Editing a minibinder against an Amycolatopsis sugar-binding protein

The target is a sugar ABC transporter substrate-binding protein from Amycolatopsis: MLQAQGPTFLPLTADAAARIGASTVLSRAAEADETANACWTSLLAGCSSAARWGLDTRLRRLSEATSVYVGTRWWFSEGSAHRRRVANAQTCIEEAVTEGDGQEFAKAFMGYDHAMACAVVAAGQGHDRHRRS

The starting design is a 64-residue minibinder: MDLMEWIDTFFEITEAIAEAAKKKDKGKLEKATAKFNEFDSENGARPSSESLQKLLEAMKKLVA

Predicted structure:
């Protein structure tokens, strides 16, 4: 059986999304992970990265799915620190691609994964609107 | 260990691994890998544990 090529860059987001049933977030994370692997492989090979053309789209779709899951109001209010960390990490990913630095790419992606996973979990655990008596 | 604590700990370990690999510091890489193995064994298997093992292997190749 063939495994997915290379390492997984969004393991925390995928695990969190699966556990709480955020199926669209999980799907978008899988798509972004495939593109991240292709991009990282190209960076390590020193090649111009055609996969880079799709990575920003895949990360945008993941962020959009996440904002729908957690709620847009929360995303721009109580979750705004999470939203900003995701945006900052994405900037770091883009900088690593520009510099051709595969190790910085992986490090920045770990920060992105952490920020996204925390947002998904925080919204799900601290957000129980059916807790009233 | 609740899910948020697990996520934070997992991230700290993977960040240490990435930093050690970037600096090509085999000693720190071995230390961070040992932390991962201890964390993984104490907290049971999760889907993300296999993913982290694959990332560790890739980062070790960059140091070697």
């Amino acid at each position: 059986m063939l495994q997915a090529q290379g390492p997984t860059f969004l393991p925390l987001t995928a695990d969190a999304a699966a556990r709480i049933g955020a199926s669209t977030v999980l799907s978008r994370a899988a798509e972004a992970d495939e593109t991240a692997n292709a991009c990282w492989t190209s960076l390590l090979a020193g090649c111009s990265s055609a996969a880079r053309w799709g990575l920003d789209t895949r990360l945008r779709r993941l962020s959009e799915a996440t904002s729908v899951y957690v709620g847009t109001r929360w995303w721009f209010s109580e979750g705004s620190a999470h939203r900003r960390r995701v945006a900052n990490a994405q900037t770091c990913i883009e900088e690593a691609v520009t510099e051709g630095d595969g190790q910085e790419f992986a490090k920045a992606f770990m920060g992105y994964d952490h920020a996204m996973a925390c947002a998904v979990v925080a919204a799900g655990q601290g957000h129980d609107r059916h807790r009233r008596s | 260990m609740d899910l948020m604590e697990w996520i934070d700990t997992f991230f700290e370990i993977t960040e240490a691994i990435a930093e050690a690999a970037k600096k090509k510091d085999k000693g720190k890489l071995e230390k961070a890998t040992a932390k991962f193995n201890e964390f993984d064994s104490e907290n049971g298997a999760r889907p993300s544990s296999e993913s982290l093992q694959k990332l560790l292997e890739a980062m070790k190749k960059l140091v070697a």

The site is mostly helical. Target Pro11, Leu12, Trp40, Met110 and Val121 provide a nonpolar surface, bordered by Asp15 and Arg19 at one end and Glu104 and Lys107 at the other. The binder lays helices 1 and 3 across it. All structures and changes in binding described here are computed predictions, not measurements.

Round 1. Glu replaces a helix 1 leucine resting against target Arg19 and Val121, the edit Leu3Glu. The design ranks higher, and the edit is kept. Glu3 still touches Val121 and forms a salt bridge with Arg19, which probably outweighs the nearby like charge of target Asp15.

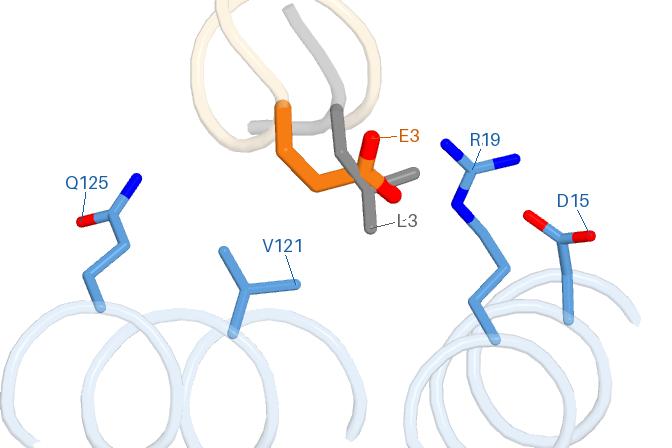
Leu3Glu, with the old side chain gray, the new one orange, and target Asp15, Arg19, Val121 and Gln125 blue. Here and below, any dashes link polar atoms that lie close in one sampled model; the description keeps to bonds found in a majority of the models.

Round 2. Phe11Met + Arg46Met changes a helix 1 ring lying on target Met110, Gly111 and His114, and a loop arginine paired with target Asp15. The pair is computed to be strongly unfavorable and is dropped. The binder can no longer be placed reliably, and losing either the ring or the salt bridge could be responsible.

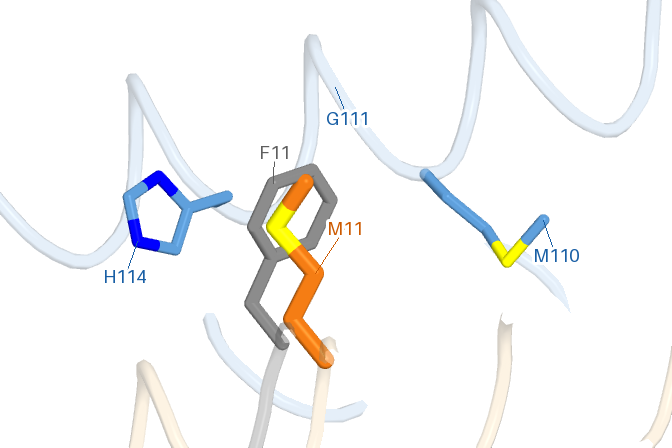
Phe11Met beside target Met110, Gly111 and His114.

Round 3. Met4Ile + Leu55Asp alters both contact helices: Met4 covers target Cys118, Val121 and Ala122, while Leu55 meets target Thr8, Phe9, Trp40 and Met110. This ranks far lower, with no dependable binding geometry. Burying a carboxylate among largely nonpolar groups is a plausible cause, though the branched isoleucine may also fit poorly.

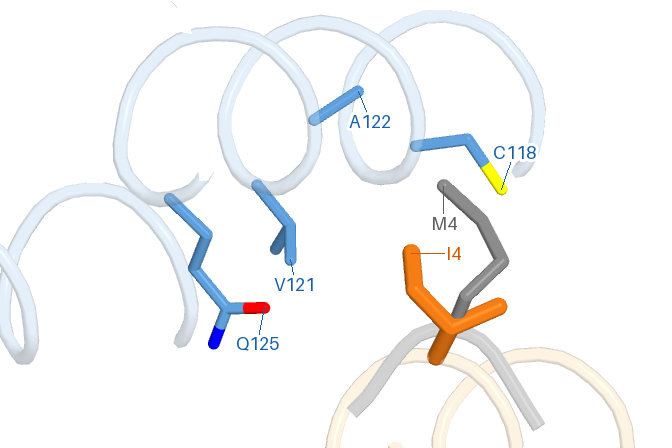
Met4Ile beside target Cys118, Val121, Ala122 and Gln125.

Round 4. In Ile7Leu + Phe11Tyr, the outgoing isoleucine touches target Leu12, Ala117 and Val121, and the phenylalanine touches target Met110, Gly111 and His114. The combination is computed to be favorable and carries forward. Leu7 adds target Cys118 and a backbone hydrogen bond with His114, while Tyr11 stays on Gly111 and His114. A better fit along helix 1 may explain it, but neither edit is tested alone.

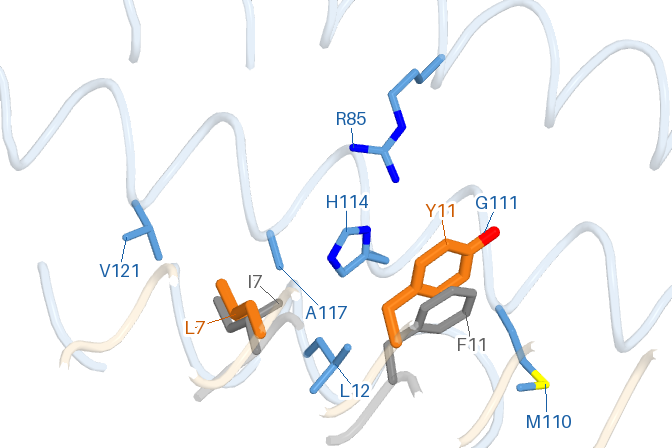
Ile7Leu + Phe11Tyr among target Leu12, Met110, Gly111, His114, Ala117 and Val121.

Round 5. Arg46Tyr + Ser48Leu replaces the loop arginine near target Arg19 and a helix 3 serine on target Pro11. It ranks lower than the best design so far. Leu48 reaches target Leu12 and Asp15 too, but Tyr46 only grazes Arg19, and binder Leu52 and Leu55 lose target Pro11 and Trp40, respectively. The added bulk may displace helix 3.

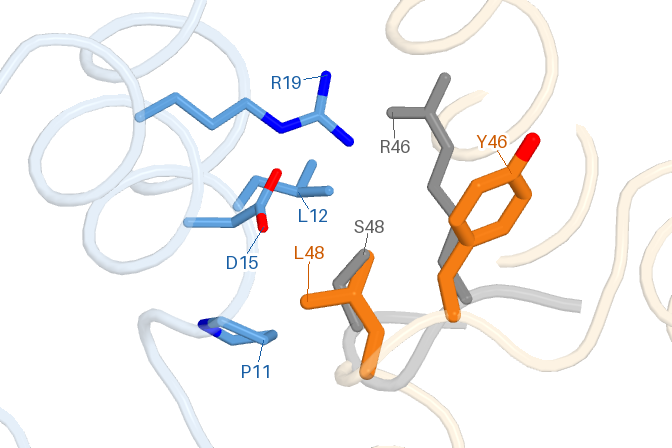
Arg46Tyr + Ser48Leu near target Pro11, Leu12, Asp15 and Arg19.

Round 6. Glu19Gln + Val63Leu acts on a glutamate salt-bridged to target Lys107 and a valine just brushing target Gln103. The result is computed to be unfavorable. Leu63 settles against Gln103, but Gln19 hardly reaches Lys107, suggesting that the new packing cannot repay the lost charge pair.

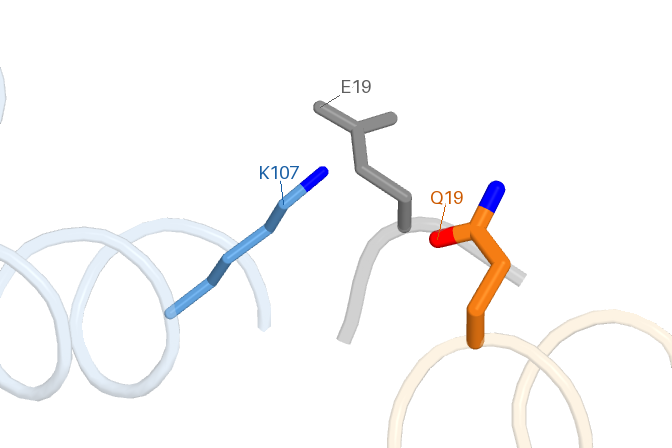
Glu19Gln beside target Lys107.

Round 7. Ser51Gln lengthens a helix 3 residue that touches target Pro11 and hydrogen-bonds to the backbone of target Pro7. The design ranks lower. Gln51 gives up both interactions and only skims target Thr8, so the short hydroxyl seems better placed in this setting.

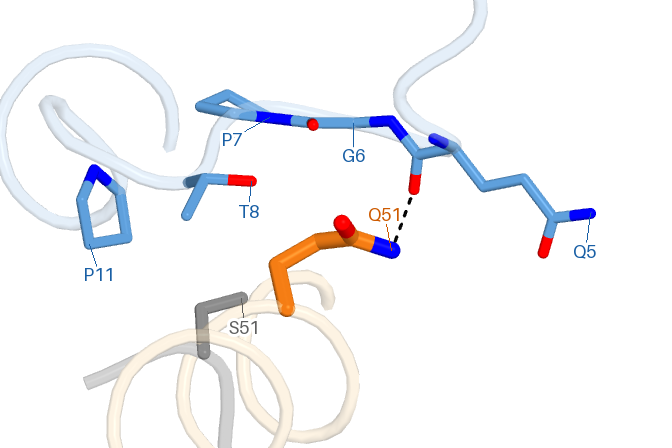
Ser51Gln near target Pro7, Thr8 and Pro11.

Round 8. Met4Leu + Ala58Glu changes the methionine on target Cys118, Val121 and Ala122 and an alanine on target Trp40. This ranks higher and becomes the best design so far. Leu4 holds the same patch and extends to target Gln125, while Glu58 stays against Trp40. Leucine may fit more snugly, although its share cannot be separated from the glutamate's.

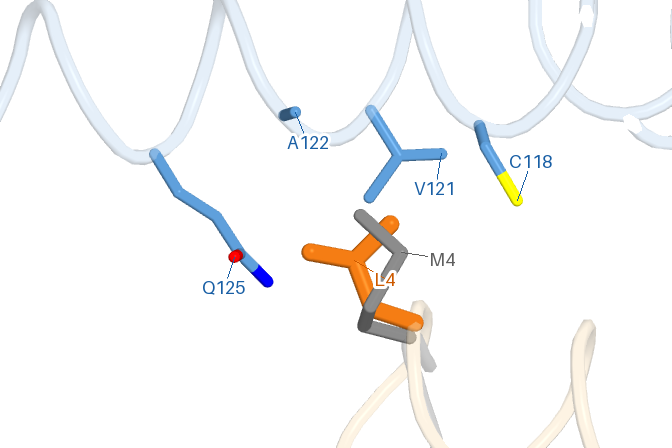
Met4Leu beside target Cys118, Val121, Ala122 and Gln125.

Round 9. Leu7Asn + Arg46Gly replaces the leucine seated among target Leu12, Ala117, Cys118 and Val121 and the arginine paired with target Asp15. It is computed to be strongly unfavorable, and no trustworthy complex emerges. A polar amide probably suits that greasy patch badly, while glycine removes a charge and may loosen the loop.

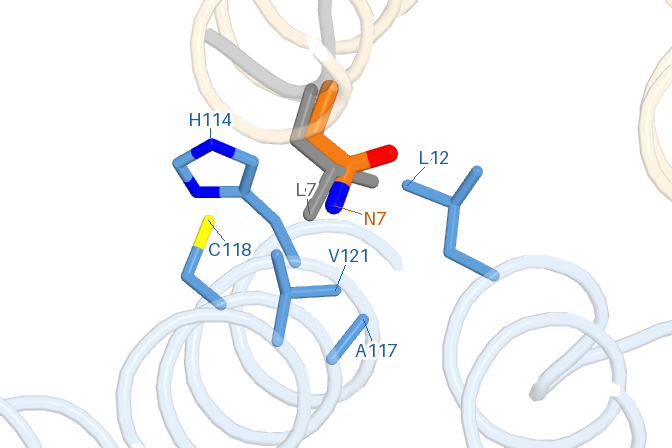
Leu7Asn among target Leu12, His114, Ala117, Cys118 and Val121.

Round 10. Lys22Gln + Leu56Phe edits a lysine salt-bridged to target Glu104 and a leucine on target Met110. The pair ranks lower. Gln22 keeps a hydrogen bond to Glu104 and Phe56 still meets Met110, but binder Leu52 and Met59 come away from Met110. Both the lost charge and disturbed packing may contribute.

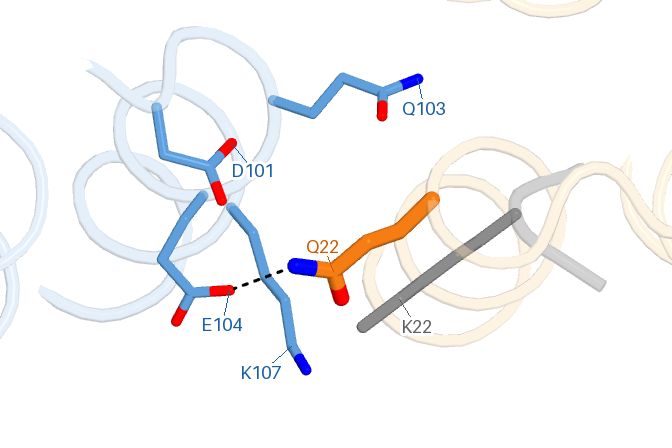
Lys22Gln near target Asp101, Gln103, Glu104 and Lys107.

Round 11. Met59Leu swaps a helix 3 methionine spanning target Gln103, Ala106, Lys107 and Met110. The edit is computed to be unfavorable. Leu59 retains only Ala106, and binder Leu56 loses Met110, so methionine's reach appears useful in this design.

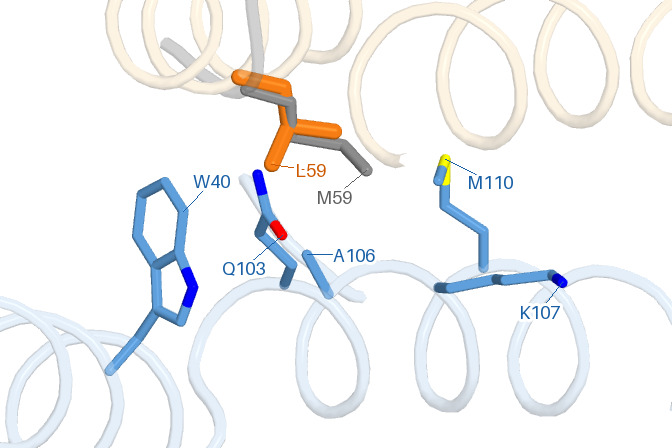
Met59Leu among target Trp40, Gln103, Ala106, Lys107 and Met110.

Round 12. Leu56Phe, now alone, enlarges the leucine lying on target Met110. It ranks lower. The ring keeps that contact, but binder Ser51, Leu52 and Met59 lose target Pro11, Met110 and Lys107, respectively, as though it props helix 3 away from the surface.

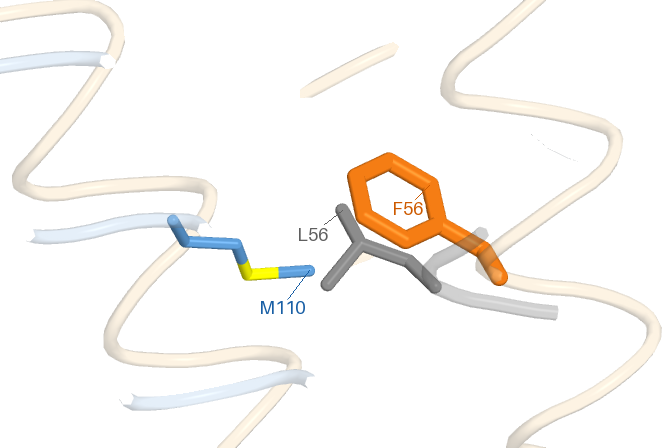
Leu56Phe beside target Met110.

Round 13. Gln53Gly + Val63Ala trims a glutamine with no steady partner on the target and a valine at the fringe of target Gln103. The change is computed to be favorable, and both edits stay. Neither new residue gains a contact. Binder Met59 recovers a backbone hydrogen bond with Gln103, but the contacts offer no clear explanation.

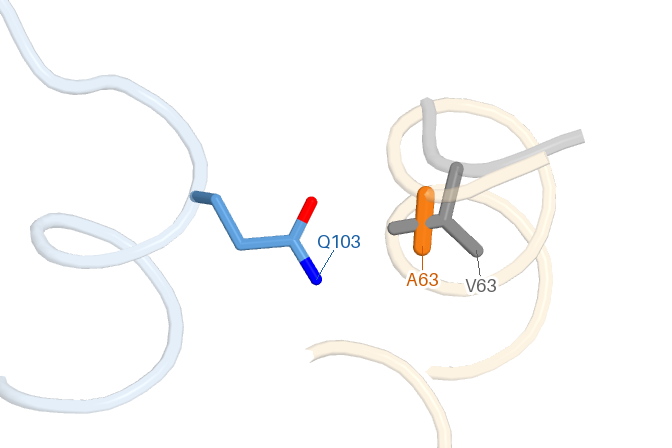
Val63Ala beside target Gln103.

Round 14. Ala18Ile + Lys54Arg changes an alanine lightly touching target Gln103, Lys107 and Met110, and a lysine without lasting target contact. The design ranks lower. Ile18 presses against Lys107 and Met110 while Arg54 remains unengaged, so the contacts do not account for the drop.

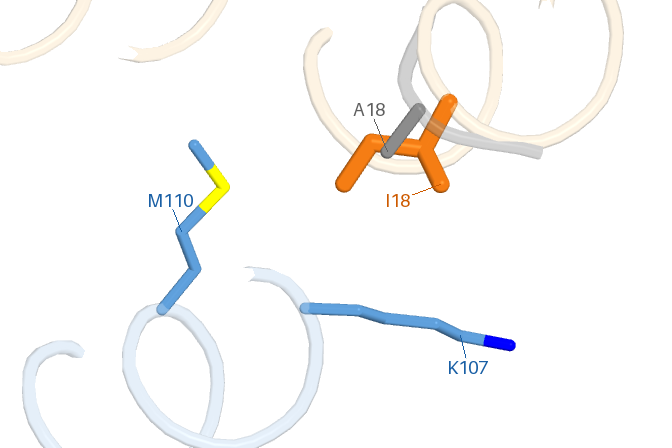
Ala18Ile beside target Lys107 and Met110.

Round 15. Ala21Ile + Leu52Met replaces an alanine grazing target Gln103 and a leucine on target Pro11 and Leu12. It ranks higher and is carried forward. Ile21 remains peripheral, Met52 spans target Pro11 and Met110, and binder Glu15 gains a salt bridge with target Lys107. These new links may supply the benefit, though the edits are not separated.

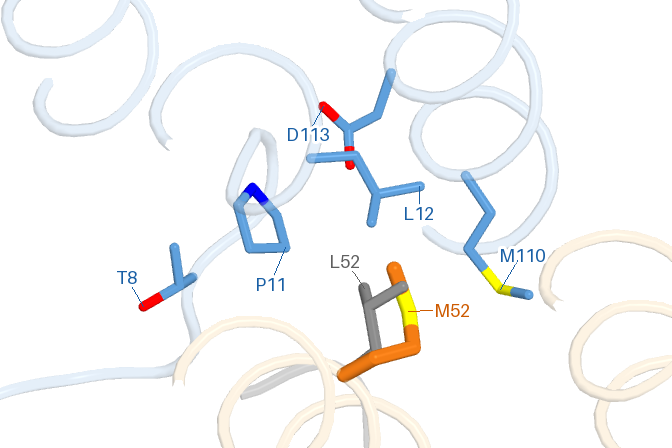
Leu52Met among target Thr8, Pro11, Leu12, Met110 and Asp113.

Round 16. Met59Leu returns, with the methionine now touching target Gln103 and Ala106 and making a backbone hydrogen bond with Gln103. The ranking is essentially unchanged. Leucine preserves all of this, which may be why it avoids the cost seen in round 11.

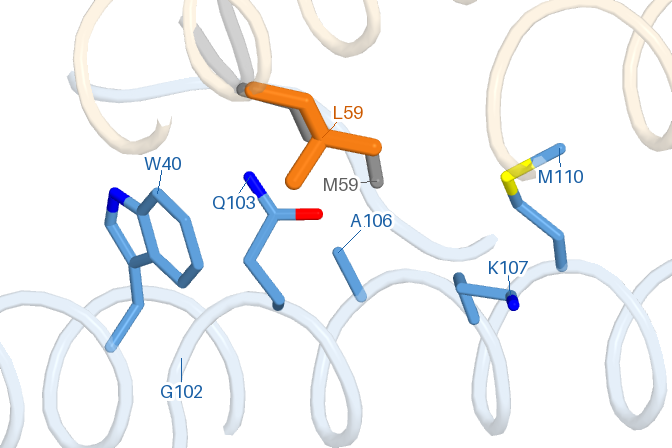
Met59Leu near target Trp40, Gly102, Gln103 and Ala106.

Round 17. Ala32Ser + Ser51Gln alters a helix 2 alanine outside the interface and the serine on target Pro11. The design ranks about level, and neither edit is kept. Gln51 lies against target Thr8 and Pro11. Unlike in round 7, the serine has no hydrogen bond to lose, perhaps explaining the tolerance.

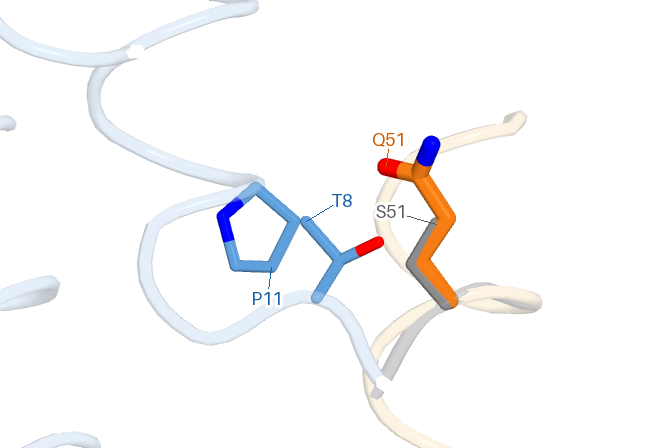
Ser51Gln beside target Thr8 and Pro11.

Round 18. Ser48Ala + Met59Leu changes another serine on target Pro11 and the methionine on target Gln103 and Ala106. The pair is computed to be roughly neutral and is not adopted. Both positions keep their partners, and Leu59 adds target Trp40 while binder Met52 loses Pro11, possibly an even trade.

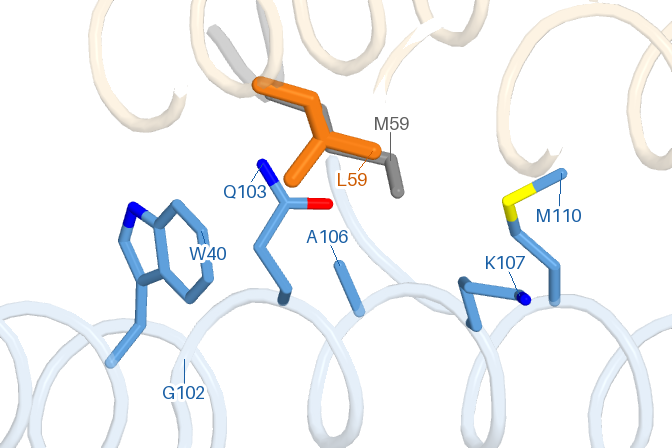
Met59Leu near target Trp40, Gln103, Ala106 and Met110.

The best design overall comes from round 15. It carries Leu3Glu + Met4Leu + Ile7Leu + Phe11Tyr + Ala21Ile + Leu52Met + Gln53Gly + Ala58Glu + Val63Ala and ranks far higher than the start, with a confidently predicted interface.

Its sequence is: MDELEWLDTFYEITEAIAEAIKKKDKGKLEKATAKFNEFDSENGARPSSESMGKLLEEMKKLAA

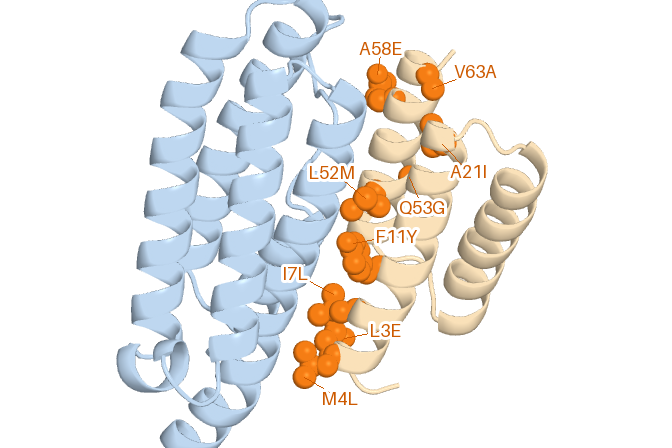
The final complex, with the target pale blue, the binder pale orange, and side chains that differ from the start as orange spheres.

The predictions favor a largely nonpolar face on binder helix 1: leucines at 4 and 7 over target Cys118 and Val121, and an aromatic ring at 11 against target Gly111 and His114. Around it they favor complementary charges, with binder Glu3 facing target Arg19, binder Glu15 and Glu19 facing target Lys107, binder Lys22 facing target Glu104, and binder Arg46 facing target Asp15. Of these, only Glu3 is tested in isolation.

On helix 3 they favor small residues at 48 and 51 beside target Pro11, and methionine or leucine at 52, 55, 56, 59 and 62 across the surface around target Met110, Ala106 and Trp40. Tolerance for glutamine at 51 or leucine at 59 depends on the surrounding design. The predictions argue against phenylalanine at 56 and, on the evidence of paired edits, against polar residues at 7 or 55, losing the ring at 11, or neutralizing the salt bridges at the rim.